Mutating a nanobody against an Oceanospirillaceae esterase

The starting design is a 115-residue nanobody that sits against two helical stretches and a loop of an esterase from an Oceanospirillaceae bacterium.

Target sequence: MTTPTEDNPVHLYNCGLQVRVSDLNYGNHLGNDAILSYFHEIRVQWLSHNQLSEQDVGGCGLIMTGANIDYLKQGHLHQKLTLSLSVSNIGKARFSLGYKLKEQKTGHPIATGSTHMGCFDYQRQKPARMPPGFAELLK

Starting nanobody: QVQLVESGGALVQPGGSLRLSCAASGFTYPILLYRWYRQAPGKEREWVAGMNASTGTTSYEDSVKGRFTISRDDARNTVYLQMNSLKPEDTAVYYCNVISERRYWGQGTQVTVSS

The predicted pose of the binder on its target:
């Protein structure tokens, strides 16, 4: 009943952001690489809100093993955006994060994406089982 | 078997201070997070403060930053919320929340800030 799926993901966090000069590509639009950096930013904010970090979610860290991004509309300098974070496909050691980037005022989508995440023991350099307490935060 | 018991809620004047306690017992799995929530009449329960049990890392809701401090006594398995410069909008039932192998909640303790 509480297990997130791709069709019914569980919401985790929202943040607001504004396109900065350093986020622009050569063509003066929000760069493709900046969008992946935005995904990283909301992930860090969500974990920090829960007194965690990508290095420690209860005895292990997190690693990103893949990313998919759909670019839907161009972003522009100083445009105010909202970014939402959700979770799906929760396994014993892996899960997927979903991202929706929208123009704040209109709600028009700018980009969507996903990242494949894994629990990782950085000390031993091996995959790790998801800590039960962290799993409770994904529901 | 697991128990969370809050105490310390009281009636206090604006500008005053109060210390809440949450005694945790019966845990057989390591605690990940200590958290405080509050719920004012007619409103949804909201997060106030949290602490990572292993690292001691803390964070706070914006409206309480600089006024509230979460701390703990590992020997007594007790977490505290020190509340200073209290305002009427801090009036609520305060709940202890612990994340271990599951989510656990205390019964709540009433804080009333009124002149």
């Amino acid at each position: 009943m509480t297990t997130p799926t791709e069709d019914n993901p569980v919401h985790l966090y929202n943040c607001g952001l504004q396109v900065r000069v350093s986020d622009l590509n050569y063509g003066n639009h929000l760069g493709n690489d900046a969008i992946l950096s935005y995904f990283h930013e909301i992930r860090v904010q969500w974990l920090s809100h829960n007194q965690l970090s990508e290095q420690d979610v209860g005895g292990c860290g997190l690693i990103m093993t893949g990313a998919n991004i759909d670019y839907l509309k161009q972003g522009h300098l100083h445009q105010k955006l909202t970014l939402s974070l959700s979770v799906s496909n929760i396994g014993k050691a892996r899960f997927s994060l979903g991202y929706k980037l929208k123009e704040q005022k209109t709600g028009h989508p700018i980009a969507t994406g996903s990242t494949h995440m894994g629990c990782f023991d950085y000390q031993r350099q091996k995959p790790a089982r998801m800590p039960p307490g962290f799993a409770e935060l994904l529901k | 078997q697991v128990q969370l018991v809050e105490s310390g809620g009281a009636l206090v004047q604006p500008g005053g201070s109060l210390r809440l306690s949450c005694a945790a017992s019966g845990f057989t799995y390591p605690i990940l997070l200590y958290r405080w929530y509050r719920q004012a009449p007619g409103k949804e329960r909201e997060w106030v403060a949290g602490m990572n049990a292993s690292t001691g890392t803390t964070s706070y809701e914006d409206s309480v930053k600089g006024r509230f401090t979460i701390s703990r006594d590992d020997a007594r398995n007790t977490v505290y919320l020190q509340m200073n410069s209290l305002k009427p909008e801090d009036t609520a039932v305060y709940y202890c929340n612990v994340i271990s192998e599951r989510r656990y909640w205390g019964q709540g303790t009433q804080v009333t800030v009124s002149s």

Numbering runs sequentially along each chain, with no antibody scheme. Every structure and outcome here is computed, and none comes from a binding measurement.

On one side, the binder's Y29, L32 and L33 in CDR1 and I99, S100 and R103 in CDR3 meet the target's helix from P132 to L137. On the other, the binder's R35, framework W47 and CDR2 residues N52 and S59 engage target H49, N50 and Q51. Mutations are always in the binder, and each variant is compared with the template, meaning the best design so far.

S54R changes a CDR2 serine that has no steady contact with the target. The takeaway is that predicted binding improves, so this becomes the template. The arginine forms a salt bridge with target D56 and rests against target G58, probably because it has both the reach and the complementary charge that serine lacks.

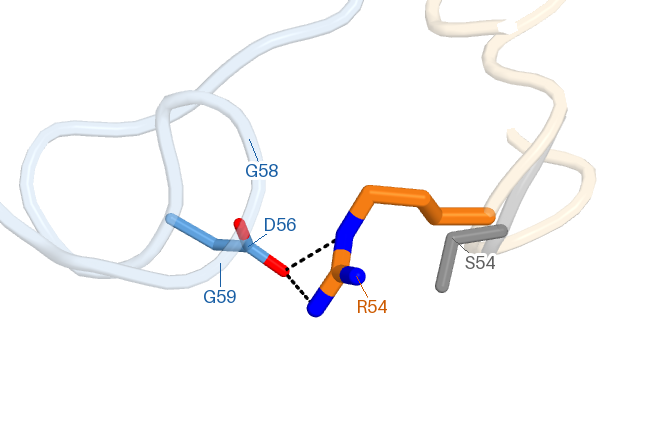
S54R beside target D56, G58 and G59, with the old side chain gray, the new one orange and target residues blue. In every panel, a dashed line is a polar contact in that particular model; a bond that most other predictions lack is treated as absent in the text.

L32I alters the CDR1 leucine lying against target L52 and G133. The modelled interface is far less stable, and leucine stays. Isoleucine trades both contacts for one with target G58. The two residues are equally large and greasy, so shape is the likely problem: isoleucine branches right next to the backbone.

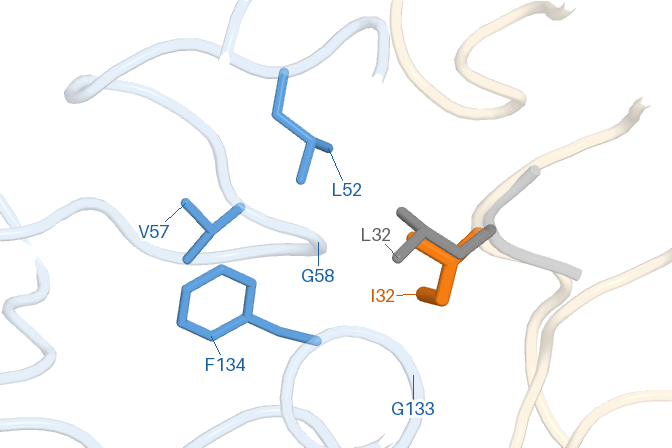
L32I with target L52, V57, G58, G133 and F134.

L32K puts a lysine in place of that same leucine between target L52 and G133. Against the template, this variant is predicted to bind much more weakly and is dropped. No reliable binding pose emerges, plausibly because a charged amine is costly to bury in a nonpolar patch.

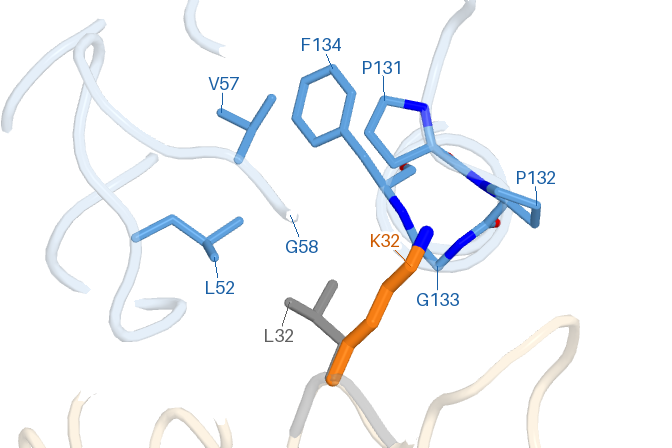
L32K laid onto the template's pose, near target L52, G133 and F134.

L33N+R102N replaces a CDR1 leucine touching target L137 and a CDR3 arginine touching target E136. With both applied, binding is expected to go down, so neither is kept. The binder's N33 hydrogen-bonds to the backbone of target N50 but leaves L137, while its N102 only grazes E136. Losing hydrophobic contact may outweigh the new bond, though either mutation could be responsible.

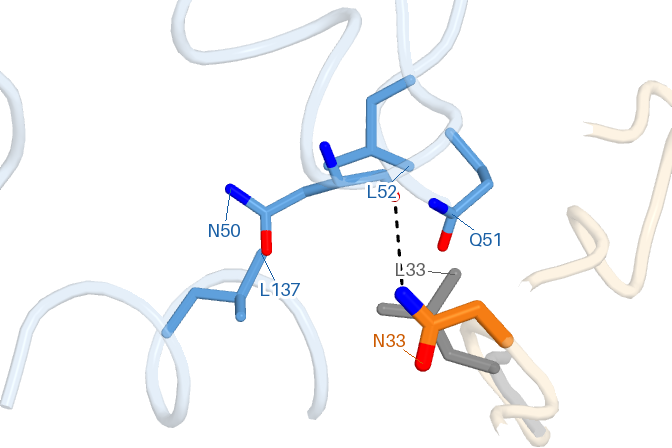
L33N with target N50, Q51, L52 and L137.

G50Q+T57N changes two CDR2 residues that only brush target Q51. Predicted binding is essentially unaffected, and the template stands. The new glutamine bonds to the backbone of target H49 and lies against target N50 and Q51, while the asparagine remains peripheral. Elsewhere, the binder's S100 loses its backbone bond to target G133, so gains and losses may cancel.

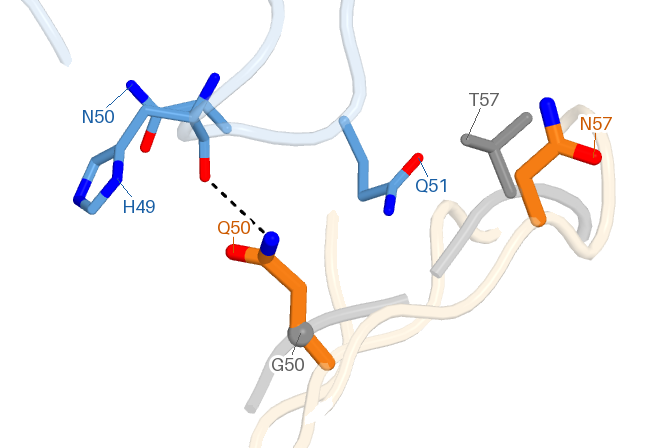
G50Q+T57N with target H49, N50 and Q51.

L32F+R54S swaps the leucine on target L52 and G133, along with the arginine paired with target D56. Here predicted binding holds roughly steady, leaving the template unchanged. Phenylalanine keeps the leucine's contacts and adds target V57 and G58, but the salt bridge is gone. Since arginine helped on its own, the ring probably makes up for its loss.

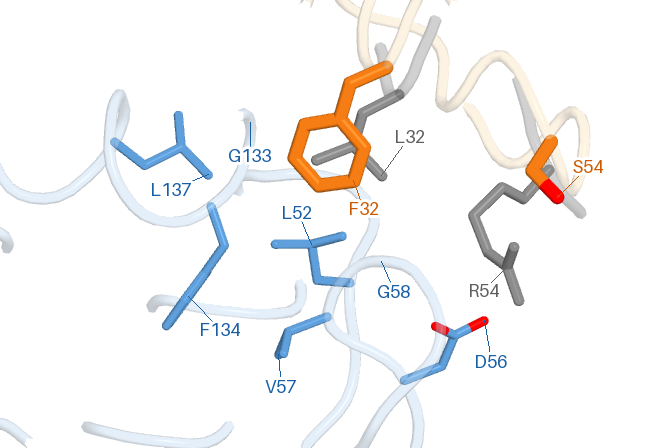
L32F+R54S with target L52, D56, V57, G58 and G133.

L32K+L33I changes both CDR1 leucines, which together touch target L52, G133 and L137. The computed interface is much less stable, and the pair is discarded. There is no dependable pose to inspect. Lysine alone already had this effect, so we learn little about isoleucine at 33.

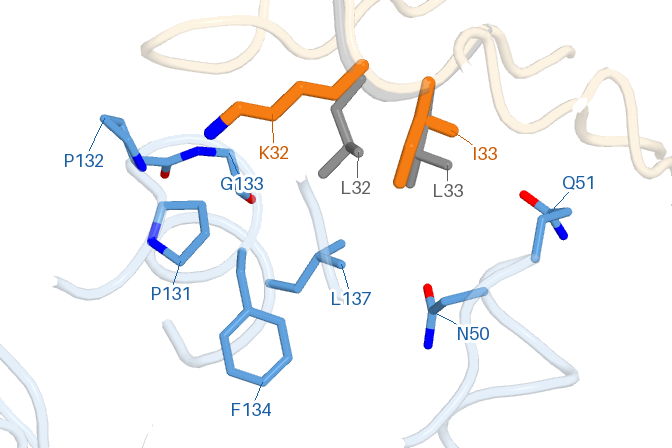
L32K+L33I laid onto the template's pose, near target N50, G133 and L137.

L33W enlarges the residue resting on target L137. The variant is predicted to bind far more weakly than the template, so L33 stays. The complex finds no convincing arrangement, which suggests that tryptophan is too bulky for this spot.

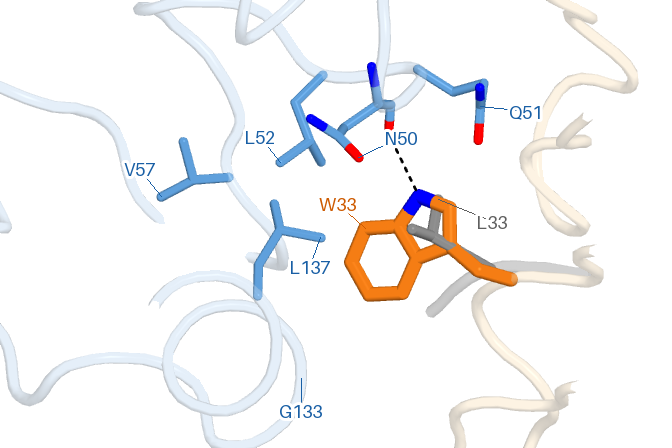
L33W with target N50, Q51, L52 and L137.

L32F+T57I replaces the leucine against target L52 and G133 and the threonine skimming target Q51, this time with the binder's R54 in place. Binding is expected to go up, and both mutations enter the template. The ring now covers target L52, V57, G58, G133, F134 and L137, and the isoleucine settles against target Q51. A broad nonpolar face probably suits this patch, where glycines allow close approach, although the isoleucine may share the credit.

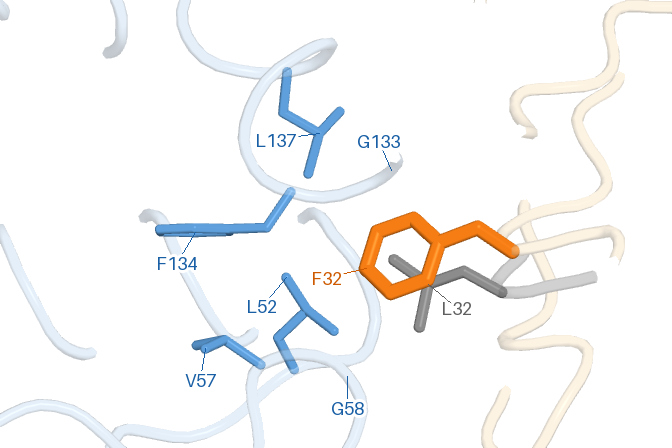
L32F with target L52, V57, G58, G133, F134 and L137.

I31P+Y34F+R102G alters two CDR1 residues with no steady target contact, plus the arginine that now hardly reaches target E136. Modelled binding is about the same, and none is carried forward. Positions 31 and 34 stay out of contact and the glycine stays marginal, which fits the lack of effect.

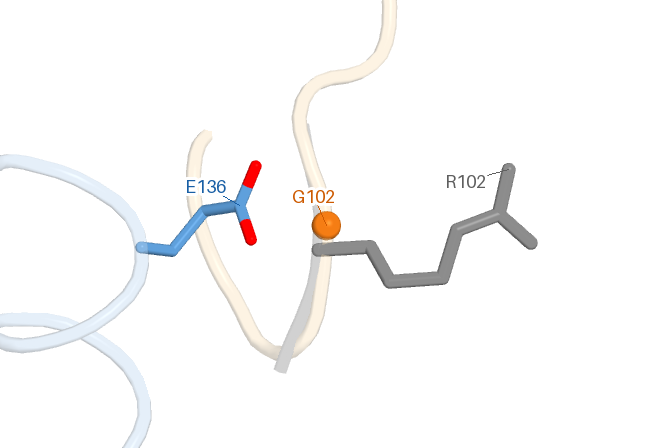
R102G beside target E136.

Y29E+S100A+R102G changes a CDR1 tyrosine that no longer makes steady contact, a CDR3 serine grazing target P132 and G133, and the arginine near target E136. The upshot is improved predicted binding, and all three join the template. None of the new residues makes a substantial contact, so their own contacts don't explain the gain. Elsewhere, the binder's M51 gains a backbone bond to target Q51, its E101 meets target P132, and its R103 bonds to the backbone of target L137, although its F32 and I99 slip off L137. The loops may be settling differently, but no single mutation can be credited.

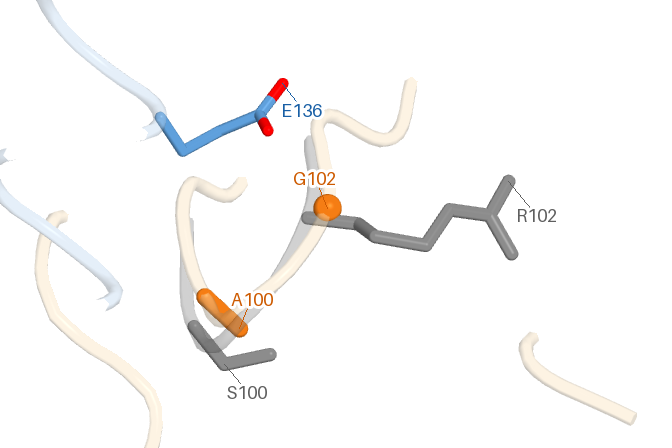
S100A+R102G beside target E136.

F32L+G102R reverts the ring spanning target L52, V57, G58, G133 and F134, and the glycine at the edge of target E136. The predicted interface is less stable, so the template stays. Leucine reaches only target L52, G133 and L137, the arginine adds little, and several CDR2 contacts with target H49 and Q51 disappear. Reduced coverage at 32 is a plausible cause, though it isn't isolated.

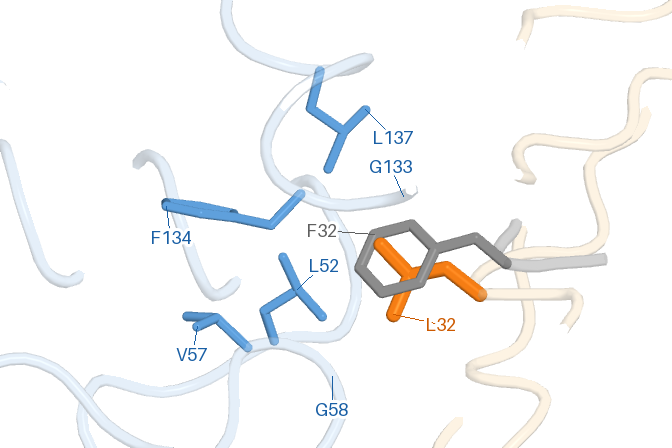
F32L with target L52, V57, G58, G133, F134 and L137.

F32T+S59A+G102T replaces the same ring, the CDR2 serine hydrogen-bonded to target H49 and Q51, and the glycine near target E136. Next to the template, the variant is predicted to bind much more weakly and is set aside. Both threonines make only glancing contact, and the alanine touches target Q51 without either hydrogen bond. Weakening two anchors at once probably explains the size of the drop.

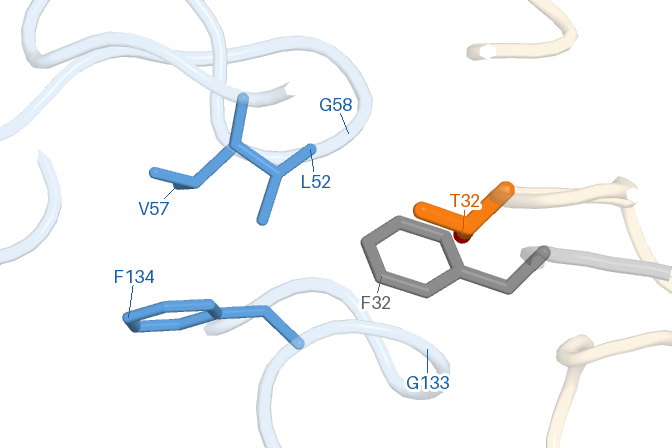
F32T with target L52, V57, G58, G133 and F134.

M51F+I99L changes the CDR2 methionine whose backbone bonds to target Q51 and the CDR3 isoleucine lying on target G133 and E136. Computed binding goes down, and neither is kept. The phenylalanine loses the backbone bond, while the leucine shifts from G133 toward target L137, which the binder's L33 no longer touches. Either change could be disturbing the fit.

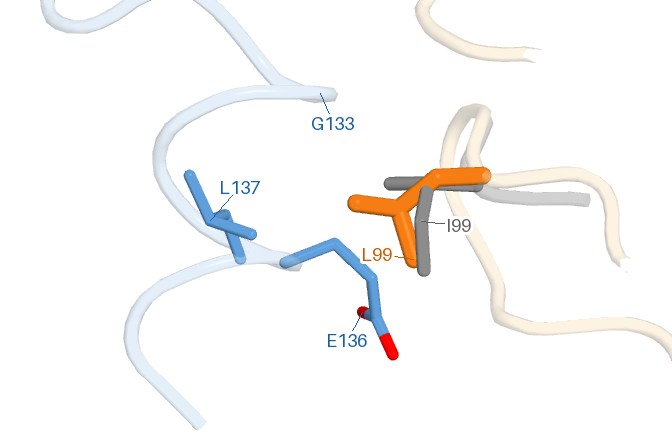
I99L with target G133, E136 and L137.

F32H+G50Q+N52F changes the ring on the target's nonpolar patch, the glycine brushing target Q51, and the CDR2 asparagine that rests on Q51 and bonds to its backbone. Predicted binding is far worse, and the template is retained. No trustworthy pose results. G50Q was tolerated in an earlier variant, so suspicion falls on the more polar histidine, the loss of the asparagine's bond, or both.

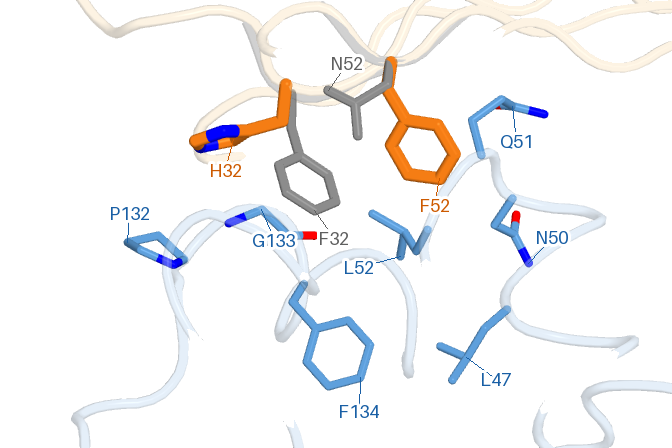
F32H+N52F laid onto the template's pose, near target N50, Q51, L52 and G133.

The best design overall carries Y29E+L32F+R54 from S54R+T57I+S100A+R102G. It is predicted to bind far better than the start, with a confidently modelled interface.

Final nanobody: QVQLVESGGALVQPGGSLRLSCAASGFTEPIFLYRWYRQAPGKEREWVAGMNARTGITSYEDSVKGRFTISRDDARNTVYLQMNSLKPEDTAVYYCNVIAEGRYWGQGTQVTVSS

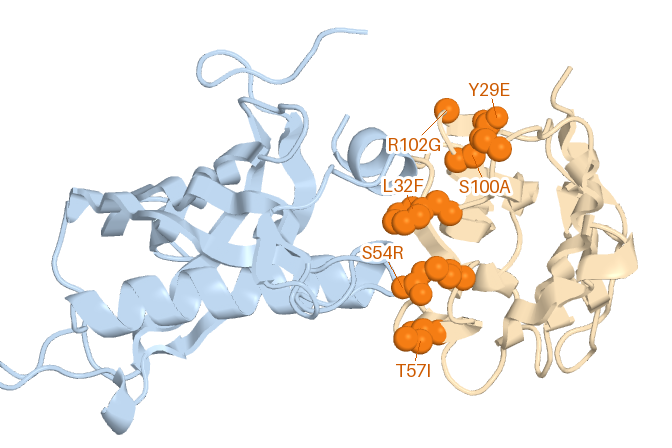
The final complex, with the target pale blue, the binder pale orange and side chains that differ from the start as orange spheres.

The predictions favor a broad nonpolar ring, phenylalanine, at binder position 32 to cover target L52, V57, G58, G133 and F134. Beside it they favor leucine at 33 against target L137, and arginine at 54 to pair with target D56. Around target H49 and Q51, the preferred design keeps hydrogen bonds from N52, S59 and the backbone of M51, with W47 and I57 supplying packing. In CDR3, I99, E101 and R103 hold the target's helix, with small residues at 100 and 102. Positions 31 and 34 appear tolerant. They argue against lysine or isoleucine at 32 and tryptophan at 33 and, less certainly because the mutations came in combination, against polar residues at either position or stripping hydrogen bonds from CDR2.